# Substitutions in a nanobody against a fungal Sen15 domain protein

The target, a tRNA-splicing endonuclease subunit Sen15 domain-containing protein from Agaricomycetes: MEAHATYPALAPFLPKYSPAAQGAAFQTYNDLLLSQRWADLQVRDLPACARCAFDGVPLNSGDNARATVVPCSLAETISLEWLDKAFEGVGRPERLYLAIVSDDSSVVYYKLTSGINKPPV

The starting binder, a 124-residue nanobody (VHH): EVQLVESGGGVVQPGRSLRLSCAASGFTLSGYIMHWVRQAPGKGLEWIGNILVLGFKIYNPSLKSLVTISRDDSTNTLYLQMNSLRAEDTAIYYCAKGDGDIHYLNPFSGIDYWGKGTLVTVSS

This is the structural model for those sequences.
Amino acid sequence: MEAHATYPALAPFLPKYSPAAQGAAFQTYNDLLLSQRWADLQVRDLPACARCAFDGVPLNSGDNARATVVPCSLAETISLEWLDKAFEGVGRPERLYLAIVSDDSSVVYYKLTSGINKPPV
Amino acid sequence: EVQLVESGGGVVQPGRSLRLSCAASGFTLSGYIMHWVRQAPGKGLEWIGNILVLGFKIYNPSLKSLVTISRDDSTNTLYLQMNSLRAEDTAIYYCAKGDGDIHYLNPFSGIDYWGKGTLVTVSS
Repeated sequence: MEAHATYPALAPFLPKYSPAAQGAAFQTYNDLLLSQRWADLQVRDLPACARCAFDGVPLNSGDNARATVVPCSLAETISLEWLDKAFEGVGRPERLYLAIVSDDSSVVYYKLTSGINKPPV
Repeated sequence: EVQLVESGGGVVQPGRSLRLSCAASGFTLSGYIMHWVRQAPGKGLEWIGNILVLGFKIYNPSLKSLVTISRDDSTNTLYLQMNSLRAEDTAIYYCAKGDGDIHYLNPFSGIDYWGKGTLVTVSS
């Protein structure tokens, strides 16, 4: 995809990371900006998970609260430890999503919840 | 009337492989986050992993190299493939239906329904 204009906000981050992480980041940023229409979209480095992450204001947020999104390719395999590192690496936001990018470039978002306060049965 | 029924347990020798099945009824399995959990004798619950709606999988890091979660949407069945089994893998294995969110520190907090369990005994 070098023939398109690379988003300037992504350019410092994309070359540092794997092709899967690069693709997921590009498709997620593109989807948040153009399809989901988030306002004030910012790029953050997340070296603990070898990718970048995004924060911004979701369209139709009732309180204009910010949310954070960590992009991941459907081809990747992750663990709960990886997710915990992601949460800490983006500063423990109140609203955190995992974006899963499929091979057709569609993006599905999953809310991440800590789960700390529910004891096992 | 959600029901989850695990099967495929039994006695297996160390080093062998085993595939567990979980038949779901009362809902379409592929529309939910589905989990595998186990409980060894005298121990607490241990979360194995889950499979998301798109088929993306998240595993317990200590078990990632041992297990594979999959599903067959045409039979509404969830699977757990376990390889290179050891005596410490002896446990009751449960499948479970999630609530739609990823609960990354305590995945049990996201479980709505539990299966009945199937016993796996790894013994020489």

The site includes a target strand running through Y110, K111, L112 and T113, with L98, I100 and V108 nearby. Around these lie L74 and I78 in a loop, L80, L83 and F87 on a helix, and a loop starting at S114. Numbering is sequential along each chain and follows no antibody scheme.

All structures and binding outcomes here are computed, not measured. The model cannot place the starting nanobody reliably on the target. Each variant is built on the current lead and compared with it.

## The strand edge and the patch beside it

Against the target, the H103I variant is predicted to perform far better than the starting design. The new CDR3 isoleucine rests on target L98, Y110 and L112, while its backbone hydrogen bonds with the backbones of target K111 and T113. Isoleucine is hydrophobic and favors extended conformations, so it probably suits both the packing and the strand pairing better than histidine. This variant becomes the current lead.

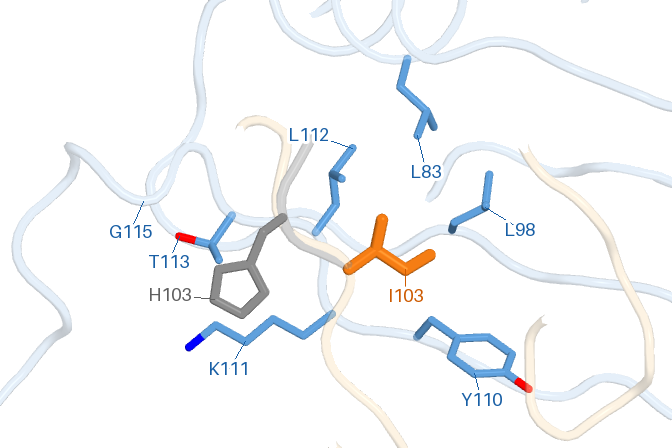
H103I near target L98, Y110 and L112, with the old side chain in gray, the new one in orange and target residues in blue. Each close-up shows one of several predicted models, with close polar atoms joined by dashes; the text counts only contacts that most of the models share.

By the model's reckoning, the F56L variant is a weaker binder than the current lead. In CDR2, F56 spreads across target C72, L74, E76, I78 and I100. Leucine no longer reaches C72 or E76, and binder K64 loses its hydrogen bond to the target T77 backbone. Hydrophobicity alone seems insufficient for a patch this broad, and F56 stays.

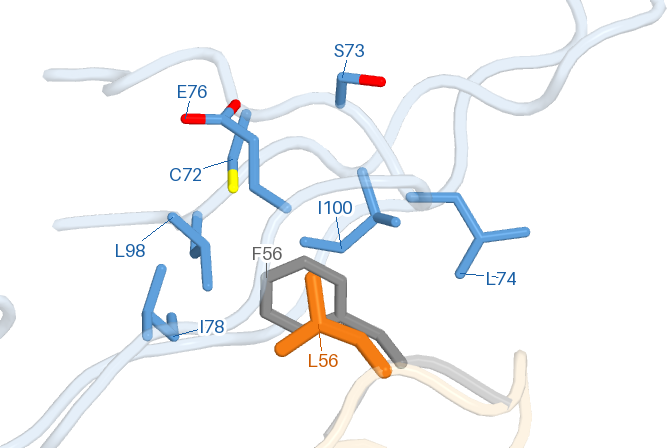
F56L beside target C72, L74, E76, I78 and I100.

The I103D+L105A variant is expected to bind far less strongly. Aspartate at binder position 103 gives up the hydrophobic packing and backbone pairing, touching only target T113. Binder L105 covers target L83, F87, L112 and S114 and pairs with T113, whereas alanine keeps only S114. Adding a charge and removing bulk on a nonpolar surface could each be costly, so the blame cannot be divided. Neither is kept.

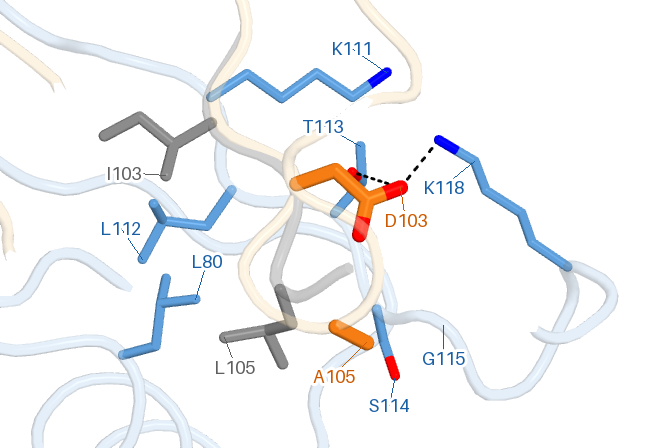
I103D+L105A along target K111, L112, T113 and S114.

## CDR2 packing and the helix face

The predicted interface for L52W+I102Q is far worse than that of the current lead. In CDR2, L52 touches target Y110, and tryptophan adds target L98 and I100. In CDR3, I102 only grazes target K111 and T113, while glutamine packs against both and hydrogen bonds to T113. Their neighbors lose out, however: binder V53 drops its hydrogen bond to target Y110, and binder L54 and F56 leave target L74 and C72, respectively. That disturbance may outweigh the local gains. The pair is dropped.

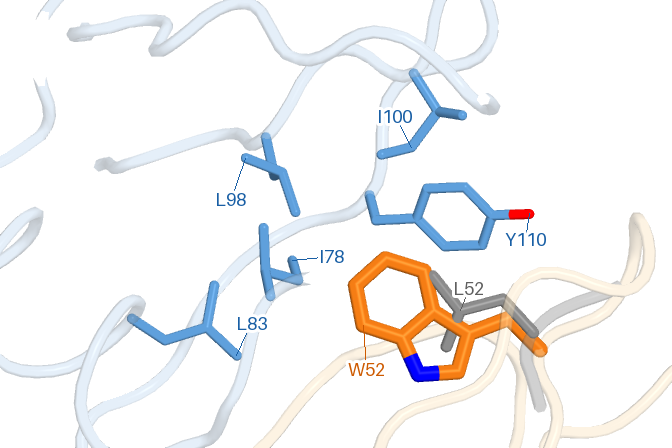
L52W among target L98, I100 and Y110.

F56Y makes predicted binding much weaker. Tyrosine keeps target L74 and I100 and picks up Y110, but loses C72, E76 and I78. Binder L54 also comes away from target L74 and I100. The only chemical difference is a hydroxyl, which plausibly fits poorly in this mostly nonpolar spot and displaces the ring. The current lead keeps phenylalanine.

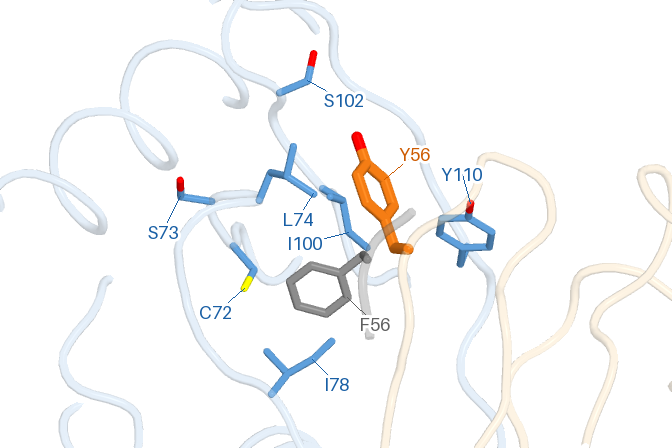
F56Y with target C72, L74, I78, I100 and Y110.

Per the model, L105V greatly impairs recognition of the target. Valine retains the backbone pairing with target T113 and the packing against F87, L112 and S114, but touches helix residue D84 in place of L83. Binder N106 gains a backbone hydrogen bond with target S114, while binder D101 loses its own with target K111. Both valine and the earlier alanine miss L83, suggesting that leucine's reach matters. L105 stays.

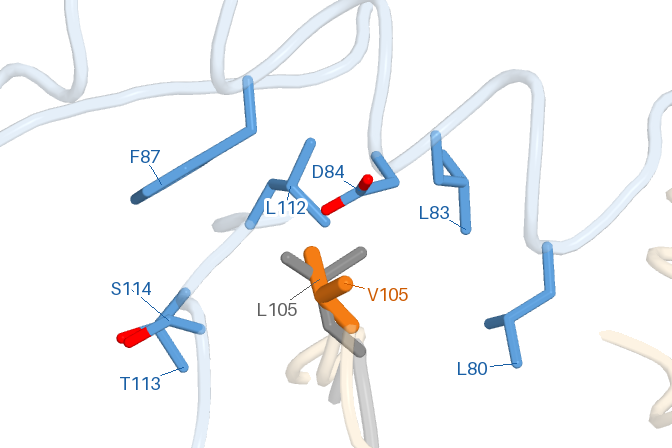
L105V facing target L83, D84, F87 and L112.

## Around target Y110

Against the target, the G100P variant is predicted to perform on par with the current lead. Glycine and proline alike only brush target Y110 from this CDR3 position, and elsewhere binder I58 loses contact with target L80. The loop apparently tolerates a more restricted backbone, but with no clear gain the current lead is unchanged.

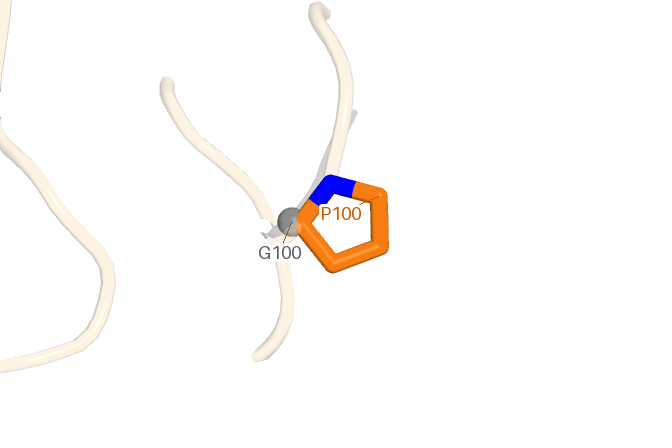
G100P, with no target residue close enough to be drawn.

By the model's reckoning, V53F+I58W gives a weaker binder. Phenylalanine at binder position 53 keeps the backbone hydrogen bond to target Y110 and adds packing against target V108. Tryptophan at 58 meets the same target residues as isoleucine: I78, S79, L80 and L83. Next door, binder Y59 loses its backbone pairing with target I78, and binder L54 its hydrogen bond to Y110. The extra bulk may push CDR2 out of position, though either substitution could be responsible. Both are discarded.

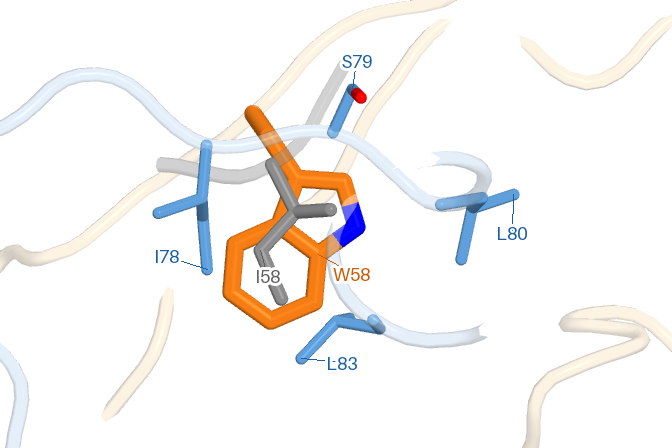
I58W against target I78, S79, L80 and L83.

The L52W variant, this time on its own, is expected to bind less strongly. Tryptophan again extends beyond target Y110 to L98 and I100, and binder L54 and F56 again lose target L74 and C72. The large ring probably crowds the rest of CDR2, so L52 stays. The penalty is smaller than for L52W+I102Q, suggesting that glutamine adds a cost in that pair despite its hydrogen bond.

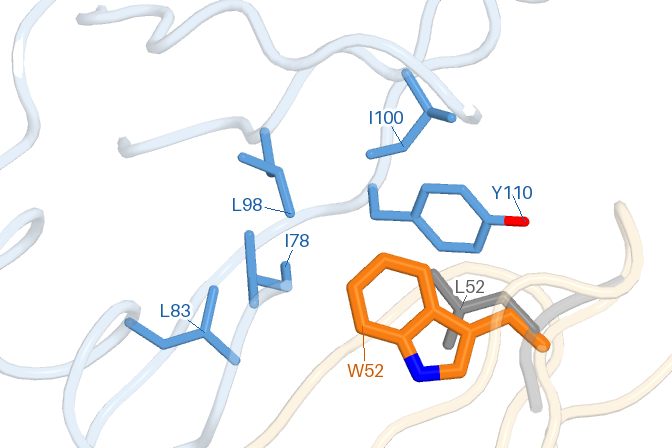
L52W with target I78, L83, L98, I100 and Y110.

For V53P+I103H, the modelled interface is far worse than the current lead's. Proline at binder position 53 swaps a backbone hydrogen bond to target Y110 for packing against it. Histidine at 103 touches only target T113, losing the hydrophobic contacts and strand pairing, while binder I102 takes over target L98 and Y110. Since I103H undoes the earlier large gain, it is the likelier cause, although this pair cannot show what proline contributes. The variant is set aside.

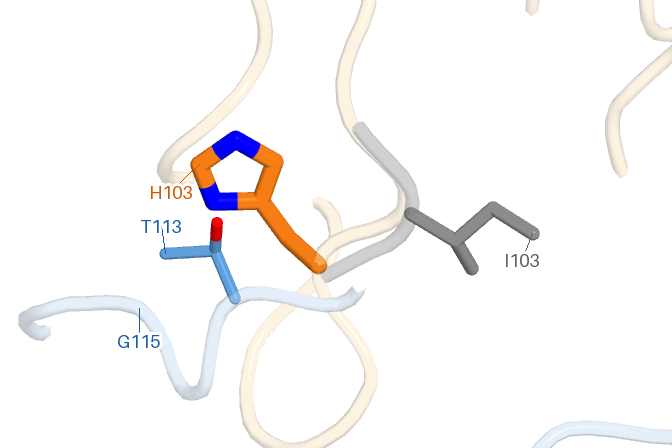
I103H near target T113 and G115, with the old binder laid onto the new pose.

V53P+G100P makes predicted binding stronger. Binder P53 again packs against target Y110 in place of valine's backbone hydrogen bond, and binder P100, like glycine, hardly reaches that tyrosine. Proline limits backbone freedom and may hold a loop closer to its bound shape. G100P alone is neutral, which points toward V53P, though the benefit could require both. The two prolines join H103I in the current lead.

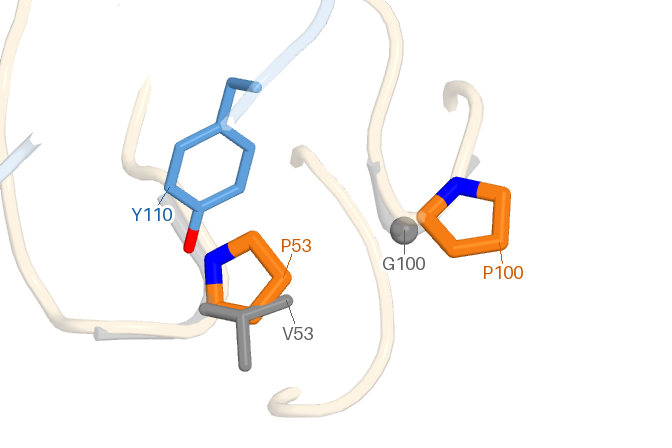
V53P+G100P with target Y110.

## The CDR3 flank and the CDR2 tip

Per the model, F108L probably leaves recognition of the target intact. Neither side chain makes a lasting target contact from this CDR3 position, which may be why the same swap that costs binding at binder position 56 is tolerated here. The current lead retains F108.

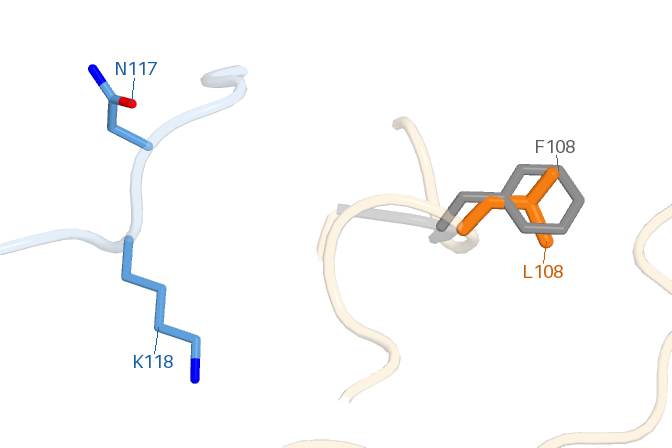
F108L near target N117 and K118.

Against the target, the L29F+L54V variant is predicted to perform better than the current lead. Binder position 29, in CDR1, has no persistent target contact before or after. In CDR2, L54 lies against target L74, I100 and V108, whereas valine lies against I100 and Y110, keeping the backbone hydrogen bond to Y110. Binder K64 also gains packing with target I78. Valine may seat the loop more snugly, or F29 may help from within the nanobody, and the contacts do not settle which. Both are carried forward.

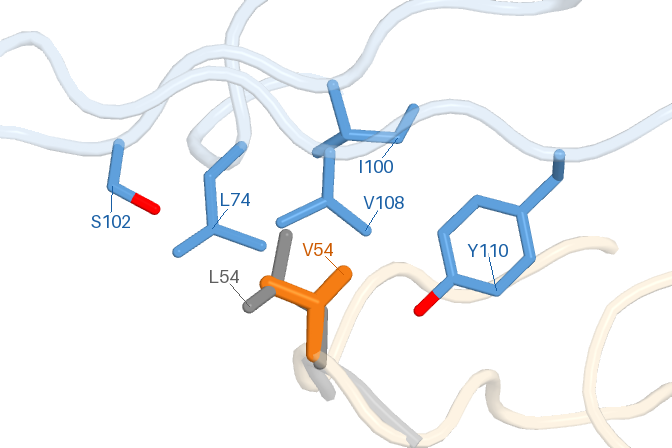
L54V among target L74, I100, V108 and Y110.

By the model's reckoning, V54T+F56L is a weaker binder than the current lead. Threonine resembles valine in shape but is polar, and it trades target I100 for V108 and loses the backbone hydrogen bond to Y110. Leucine at binder position 56 gives up target C72, E76 and L98. F56L is already unfavorable alone, so threonine's share is uncertain. Neither is adopted.

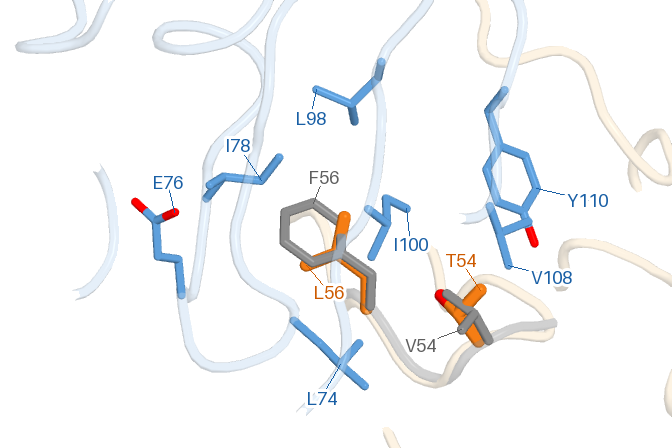
V54T+F56L with target L74, I78, I100, V108 and Y110.

The S109G variant is expected to bind about as strongly as the current lead. In CDR3, S109 touches target I116 and hydrogen bonds to its backbone, while glycine merely skims target N117. A hydrogen bond at the rim may be worth little because water can replace it. S109 is left in place.

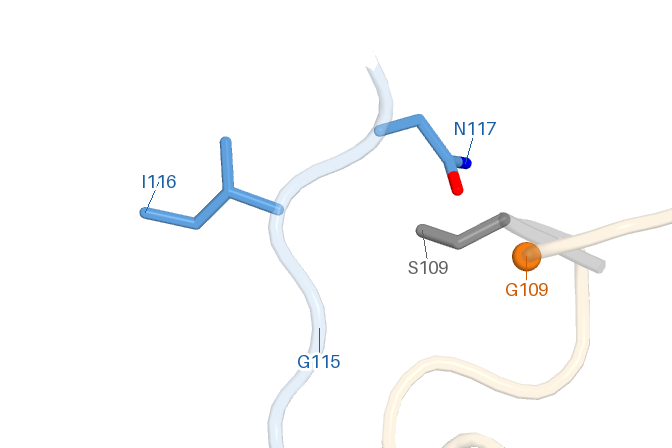
S109G beside target G115, I116 and N117.

## The interface as a whole

The best design of the series carries L29F+V53P+L54V+G100P+H103I. It is predicted to bind far better than the start, with a confidently modelled interface.

Its sequence: EVQLVESGGGVVQPGRSLRLSCAASGFTFSGYIMHWVRQAPGKGLEWIGNILPVGFKIYNPSLKSLVTISRDDSTNTLYLQMNSLRAEDTAIYYCAKGDPDIIYLNPFSGIDYWGKGTLVTVSS

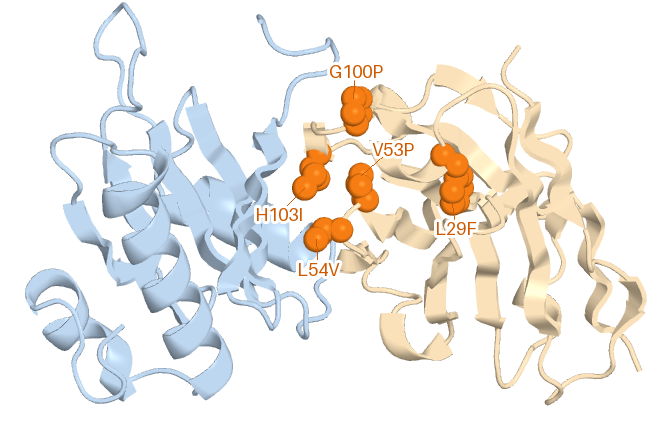
The final complex, with the target in pale blue, the binder in pale orange and side chains that differ from the start as orange spheres.

The predictions favor a CDR3 that pairs with the target strand at K111 and T113, through the backbones of binder D101, I103 and L105. Isoleucine at 103 covers target L98, Y110 and L112, and leucine at 105 is long enough to reach target L83 on the helix. At the edge, binder D99 forms a salt bridge with target K118, though no variant tests its value.

In CDR2, they favor phenylalanine at 56, surrounded by compact nonpolar side chains: L52, P53, V54 and I58. Support for the last three comes only from paired substitutions. Binder Y59 adds backbone pairing with target I78 and L80, while binder positions 100, 108 and 109 tolerate the changes tried.

The predictions argue against histidine or aspartate at binder position 103, shorter side chains at 105, leucine or tyrosine at 56, and tryptophan at 52. Extra bulk in CDR2 deserves particular caution, because a larger side chain can gain contacts of its own while its neighbors lose theirs.